The target is peptide methionine sulfoxide reductase MsrA from Aeromonadaceae.

Target sequence: MYRVWLWATLWWLPACLAQGAQQAVFAGGSFWVMEALFSDRPGIERVETGWMQSGPGTARRQVVRVHYNDAMLTYGDLLTLYWQAVDIHDGEGQYCDRGREFTPALYVRNALQLKWARQSRARLALTGERTPAVRILPSAEFEPAASRHQDYQARHPLLYFAYRRMCGYPDGGAFSLQPLLTGRSPASGQ

Starting minibinder sequence: GLTVETARAIVERIIAEHPYLTESQKDLLRRVFEKAVKNGLDLYEILVLILIMATEMNEEEKEARQ

Structure prediction before any mutation:
Amino acid sequence: MYRVWLWATLWWLPACLAQGAQQAVFAGGSFWVMEALFSDRPGIERVETGWMQSGPGTARRQVVRVHYNDAMLTYGDLLTLYWQAVDIHDGEGQYCDRGREFTPALYVRNALQLKWARQSRARLALTGERTPAVRILPSAEFEPAASRHQDYQARHPLLYFAYRRMCGYPDGGAFSLQPLLTGRSPASGQ
Amino acid sequence: GLTVETARAIVERIIAEHPYLTESQKDLLRRVFEKAVKNGLDLYEILVLILIMATEMNEEEKEARQ
């Protein structure tokens, strides 16, 4: 009798932890840069590099698939990081990465993500002089990159530093969720 | 001092000395060089950074073929 009870309670703990698990897909330059943006942050459980193409004739973009705990941070928090990191007026690529594969986009997975993506882009358009050059597209099949393309920044920190330094990426130390976790809004993209 | 033309020639020599680089990696090295020049980085610093990138990418490609 007591042994069955103990096992029943243990069975429910994994289900509760899984309720927070969510996925979001971002494109903006090479996927190793997007991977570094989202990696090693509280509430982000895993980041995978790969490709996505919403349909025939659309761009096949380098993307990251971000696995996050929505009990700790929201899709809106991820969007805040994204908008701070991408050059929002560059629709032809990002920094050194030029062409359709590297153009910025938000691949939305559901109605809530679509709503937040549209609202955040509209807010940037109102505070700027034009709409950001970032497409909002339906998610499609995620094509994972080979294992050698996962965690690339962590395995090659000097290569990553040299790349960012030469390409003119802003210093990544400003991309933080801490203001959002304390209820503060991050500064606008000055 | 070092000119951009001379630095560009040195980048091509670095590329030629790293035979495992893919064509896309060679193109990347050329693009990051031109971007760094446009951004006003010191040419000697740029060449050191290019050498770091070429060396690390070449060694990774060499290992992947073994």

All structures and binding effects here are computed rather than measured, and could be mistaken.

The first candidate changes binder Thr6 to Glu and Glu60 to Asp. Judged against the start, it confers improved predicted binding. Glu60, on helix 3, hydrogen-bonds to target Tyr152 and pairs with Arg155. The shorter Asp pairs with both Arg148 and Arg155, rests against Tyr152 and hydrogen-bonds to His156. Binder position 6 has no steady contact either way, so Asp60 is the likelier cause, though it is not tested alone. Both edits carry forward.

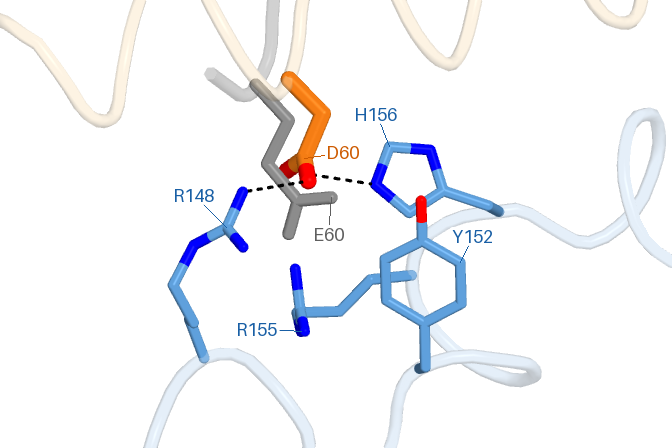
Glu60 to Asp, with the old side chain gray, the new one orange, and target Arg148, Tyr152, Arg155 and His156 blue. These views use one predicted model apiece and draw its polar contacts as dashes; a bond that most other predictions lack is treated as absent in the text.

In silico, the Leu49 to Glu candidate's affinity declines sharply relative to the best design so far. Leu49, on helix 3, lies against target Phe161, Ala162, Arg165 and Met166. With Glu, no reliable complex emerges, probably because burying a charge in this largely nonpolar patch is costly. Leu49 stays.

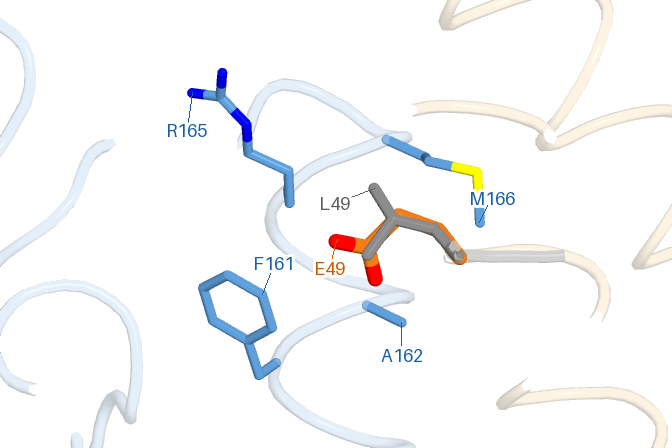
Leu49 to Glu, overlaid on the earlier pose, with target Phe161, Ala162, Arg165 and Met166.

As a result of Val32 to Ala, predicted affinity increases. Val32, on helix 2, touches target Cys96, Tyr163, Met166 and Cys167, while Ala keeps only Met166. Nearby, binder Lys35 shifts from target Cys96 to Tyr95, and binder Ile46 meets target Met166 as binder Asn39 and Leu41 leave it. The smaller side chain may let the helices settle better. Ala32 is kept.

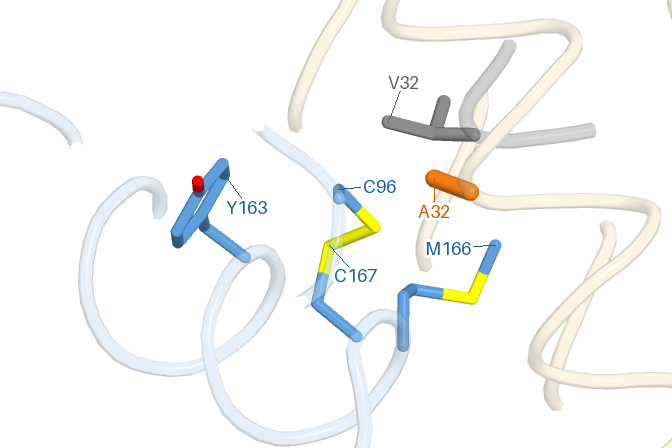
Val32 to Ala, with target Cys96, Tyr163, Met166 and Cys167.

It seems that Arg31 to Lys, placed in the best design so far, is unfavorable to modelled binding. Arg31, on helix 2, hydrogen-bonds to the backbone of target Cys96. The shorter Lys keeps the charge but only grazes that residue, suggesting that charge alone is not enough. Arg31 stays.

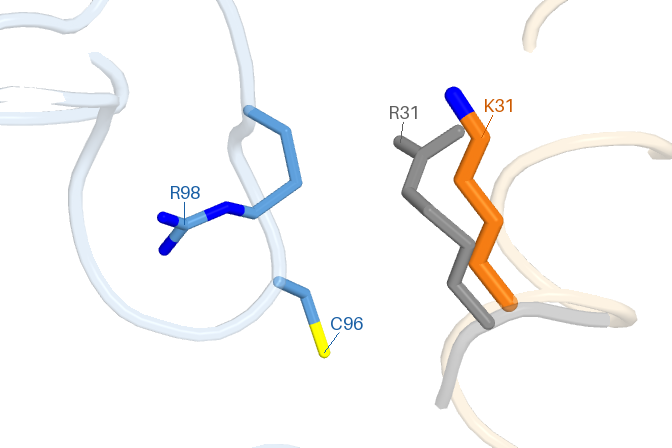
Arg31 to Lys, with target Cys96 and Arg98.

For Glu56 to Ile, the predicted binding verdict is neutral. Glu56, on helix 3, hydrogen-bonds to target His156 and touches Leu159. Ile packs against both and adds Leu158, perhaps offsetting the lost bond. The edit is dropped.

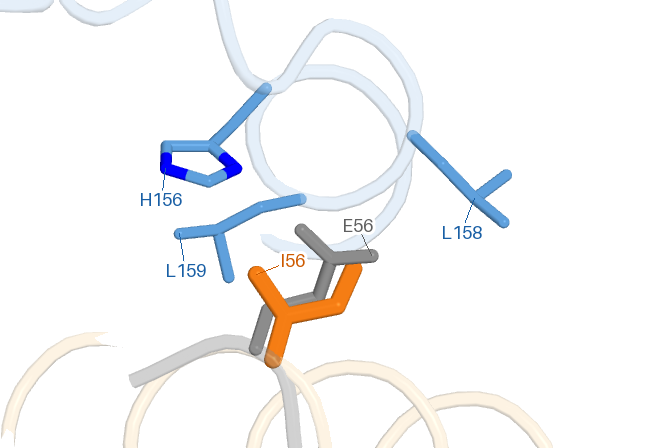
Glu56 to Ile, with target His156, Leu158 and Leu159.

Judged against the best design so far, Met57 to Glu with Glu61 to Ile confers diminished predicted binding. On helix 3, Glu57 still touches target Leu159 but sets a charge against it, while Ile61 loses the salt bridge to target Arg148. Either could be responsible, and neither is kept.

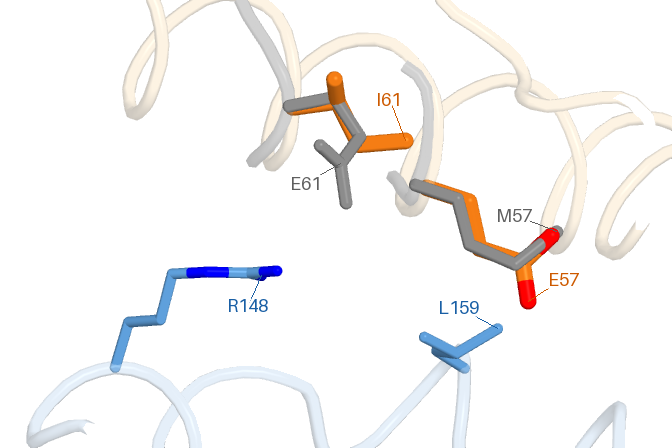
Met57 to Glu and Glu61 to Ile, with target Arg148 and Leu159.

In silico, the candidate with Ile50 to Ala and Met57 to Trp improves in affinity over the best design so far. Ala50 withdraws most of that position's contact with target Met166, while the broad Trp ring keeps target Leu159 and reaches Tyr163. Relieved crowding, added packing or both may contribute. Both edits carry forward.

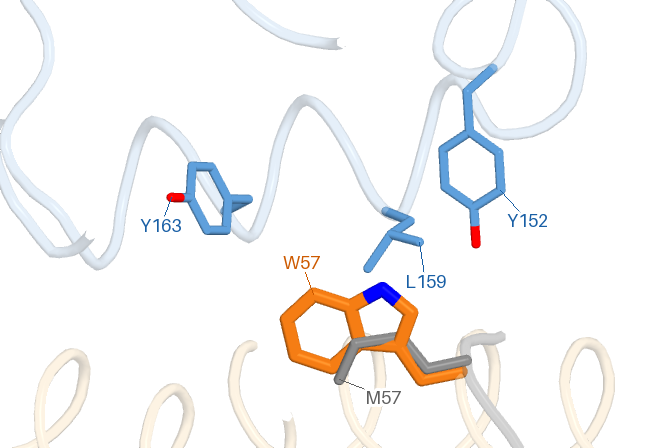
Met57 to Trp, with target Tyr152, Leu159 and Tyr163.

As a result of Ala36 to Val, predicted affinity decreases steeply. Ala36, on helix 2, sits against target Met166, and the Val candidate cannot be placed with confidence. There is probably no room for a branched side chain. Ala36 stays.

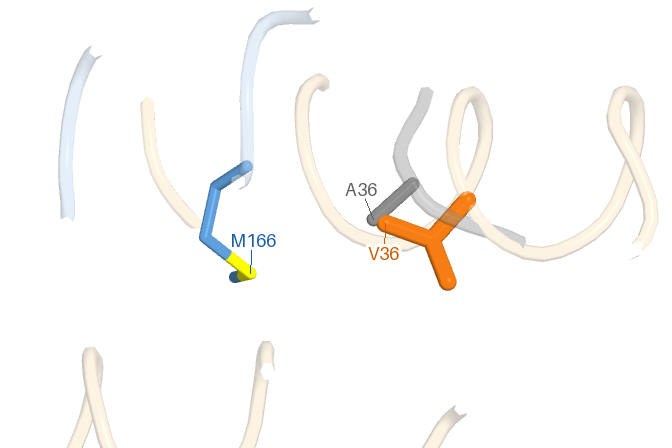
Ala36 to Val, overlaid on the earlier pose, with target Met166.

Together, Arg31 to Leu and Ile52 to Leu seem inconsequential for modelled binding. Leu31 trades the backbone hydrogen bond for packing against target Cys96 and Arg98, which may compensate. On helix 3, Leu52 keeps target Leu158 but loses Ala162. Neither edit is retained.

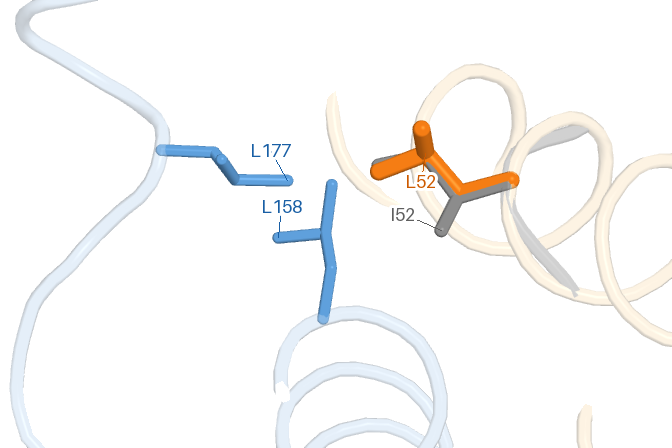
Ile52 to Leu, with the old binder overlaid on the new pose, beside target Leu158 and Leu177.

For Arg31 to Phe with Leu41 to Glu, the predicted verdict is unfavorable. Phe31 touches target Cys96 and Arg98, much as Leu does. In the binder's loop, Glu41 replaces packing against target Arg165 with a salt bridge. These plausible contacts do not explain the decline. Both edits are dropped.

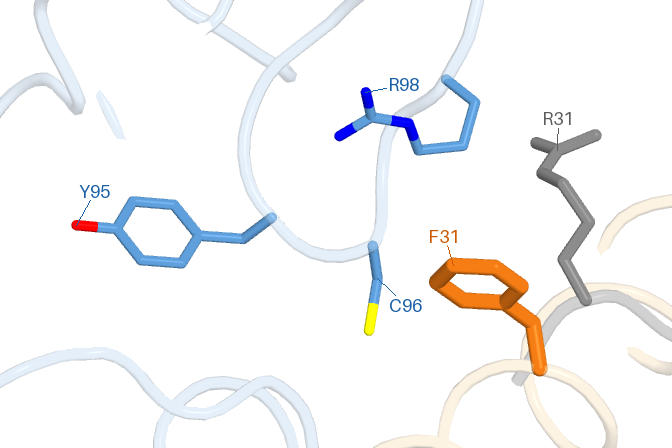
Arg31 to Phe, with target Tyr95, Cys96 and Arg98.

Judged against the best design so far, Lys35 to Arg with Met53 to Gln confers greatly diminished predicted binding. Arg35 keeps target Tyr95 and gains a hydrogen bond to the Cys167 backbone, but brings its positive charge near Arg98. On helix 3, Gln53 loses target Met166 and puts a polar amide among Leu159, Ala162 and Tyr163. Repulsion and polar burial may both hurt. Neither edit is kept.

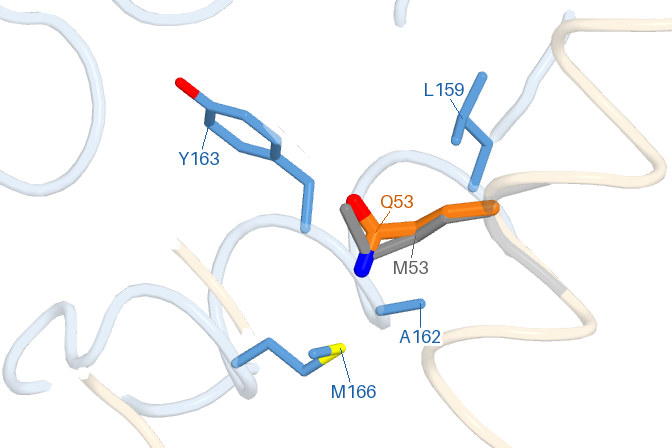
Met53 to Gln, with the old binder overlaid on the new pose, beside target Leu159, Ala162, Tyr163 and Met166.

In silico, the Leu49 to Trp candidate's affinity declines. Trp retains target Ala162, Arg165 and Met166 but loses Phe161, and binder Ile52 comes away from target Ala162. The ring seems too bulky to seat as Leu does, and Leu49 stays.

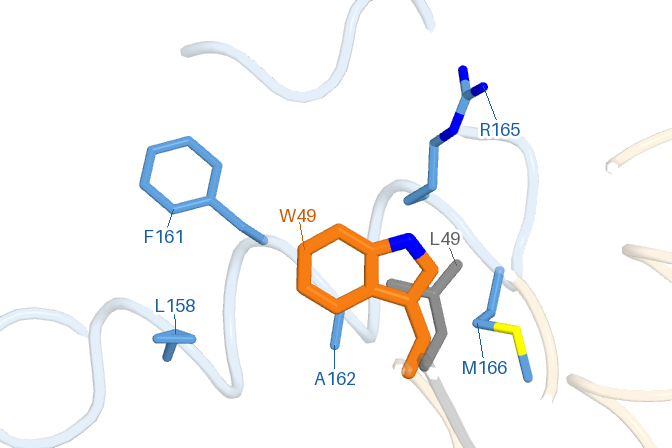
Leu49 to Trp, with target Leu158, Phe161, Ala162, Arg165 and Met166.

After Trp57 to Leu and Glu59 to Gln, predicted affinity holds. Leu57 keeps target Leu159 and gives up Tyr163, while binder position 59 has no lasting contact in either form. The ring's extra reach therefore looks dispensable. The edits are not carried forward.

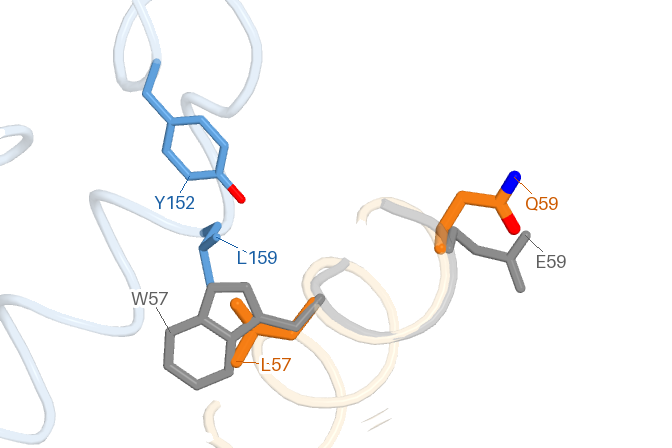
Trp57 to Leu and Glu59 to Gln, with the old binder overlaid on the new pose, beside target Tyr152 and Leu159.

It seems that Met53 to Ile, placed in the best design so far, is inconsequential for modelled binding. Like Met, Ile covers target Leu159, Ala162, Tyr163 and Met166, suggesting that nonpolar character matters more here than exact shape. Met53 stays.

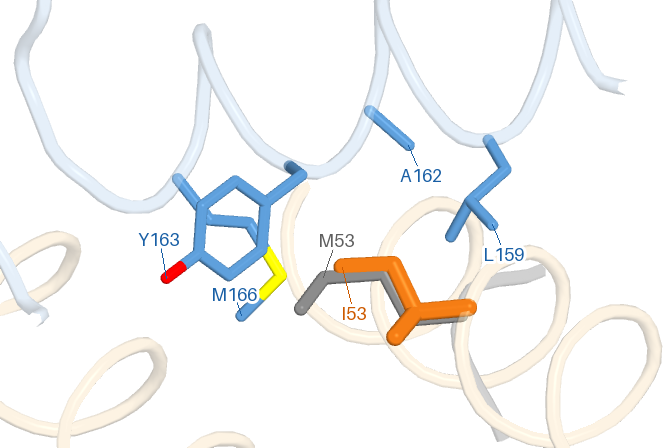
Met53 to Ile, with target Leu159, Ala162, Tyr163 and Met166.

For Trp57 to Leu with Asn58 to Asp, the predicted verdict is neutral. Leu again keeps only target Leu159, and neither side chain at binder position 58 engages the target steadily. This hints that Ala50 may share in the earlier gain, though no candidate isolates it. Neither edit is kept.

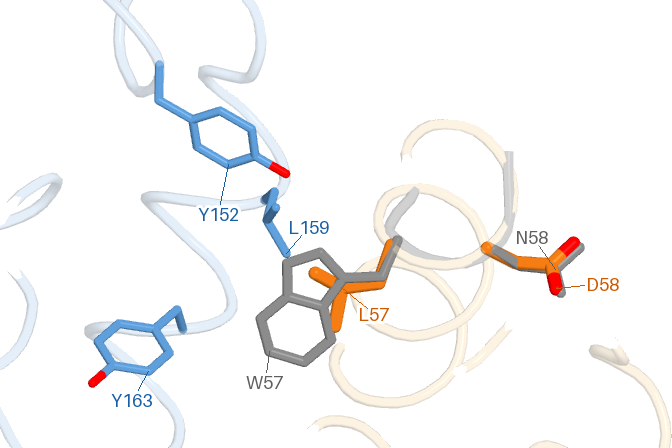
Trp57 to Leu and Asn58 to Asp, with target Tyr152, Leu159 and Tyr163.

Judged against the best design so far, Ala32 to Gln with Lys35 to Gln confers much weaker predicted binding. Gln32 reaches beyond target Met166 to Cys96 and Cys167, as Val does, and may crowd them. Gln35 loses the packing of Lys against target Tyr95 and Cys167. Their effects cannot be separated, and both are dropped.

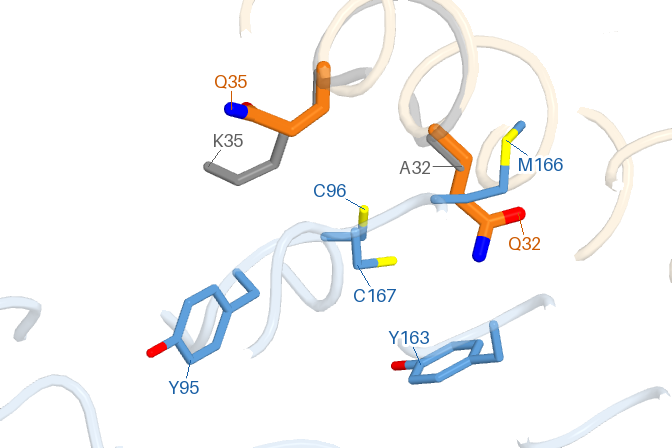
Ala32 to Gln and Lys35 to Gln, with target Tyr95, Cys96, Tyr163, Met166 and Cys167.

In silico, the candidate with Phe33 to Trp and Asn39 to Gln is on par in affinity with the best design so far. On helix 2, either ring at position 33 only brushes target Met166. Gln39 gains hydrogen bonds to the backbone of target Arg165 and Met166, perhaps merely replacing bonds to water. Neither edit is retained.

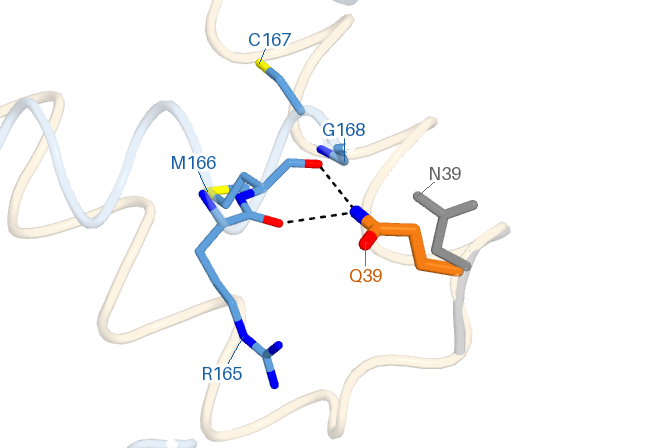
Asn39 to Gln, with the old binder overlaid on the new pose, beside target Arg165, Met166, Cys167 and Gly168.

As a result of Leu49 to Gln and Ala64 to Lys, predicted affinity decreases sharply. No trustworthy bound arrangement is found. Ala64 only skims target Arg148, though Lys there could be repelled. Losing the nonpolar Leu49 is the likelier cause, given the result with Glu. Both edits are dropped.

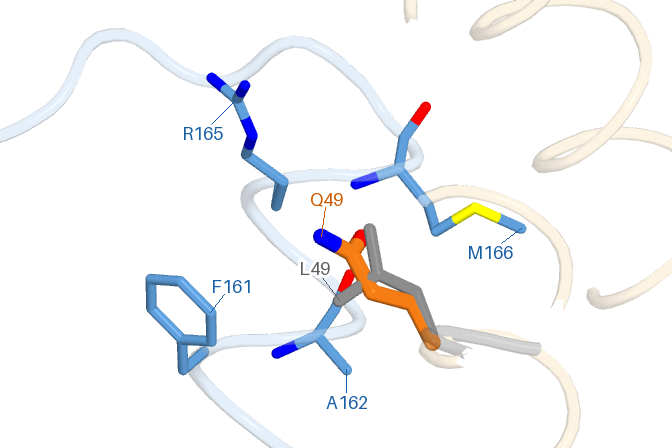
Leu49 to Gln, overlaid on the earlier pose, with target Phe161, Ala162, Arg165 and Met166.

The best design overall carries Thr6 to Glu, Val32 to Ala, Ile50 to Ala, Met57 to Trp and Glu60 to Asp. It is predicted to bind far better than the start, with a confidently modelled interface.

Final sequence: GLTVEEARAIVERIIAEHPYLTESQKDLLRRAFEKAVKNGLDLYEILVLALIMATEWNEDEKEARQ

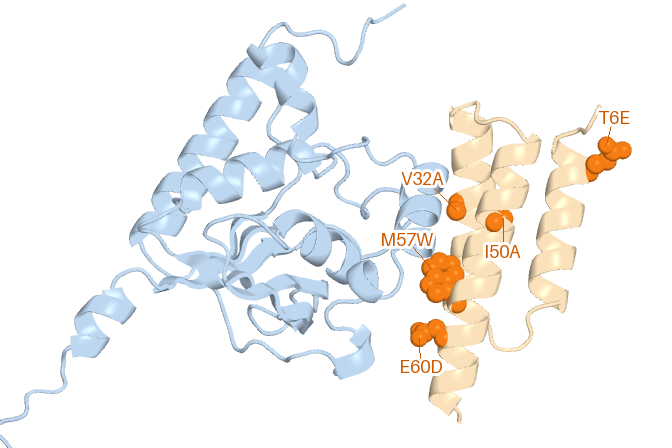
The final complex, with the target pale blue, the binder pale orange and side chains that differ from the start as orange spheres.

The predictions favor a binder that lays medium-sized nonpolar side chains along the target surface from Leu158 to Met166. Binder Leu49 and Met or Ile at 53 form the center, flanked by Ile52 and by Trp or Leu at 57. Beside target Met166 they favor small residues: Ala at binder positions 32 and 36, and possibly 50.

At the edges, the favored design pairs binder Asp60 and Glu61 with target Arg148, and sets binder Arg31 and Lys35 against the target loop holding Tyr95 and Cys96. The predictions argue against polar or bulky residues at binder position 49, larger ones at 32 and 36, and Lys at 31. Less certainly, since these edits come paired with others, they also disfavor polar residues at 53 and 57.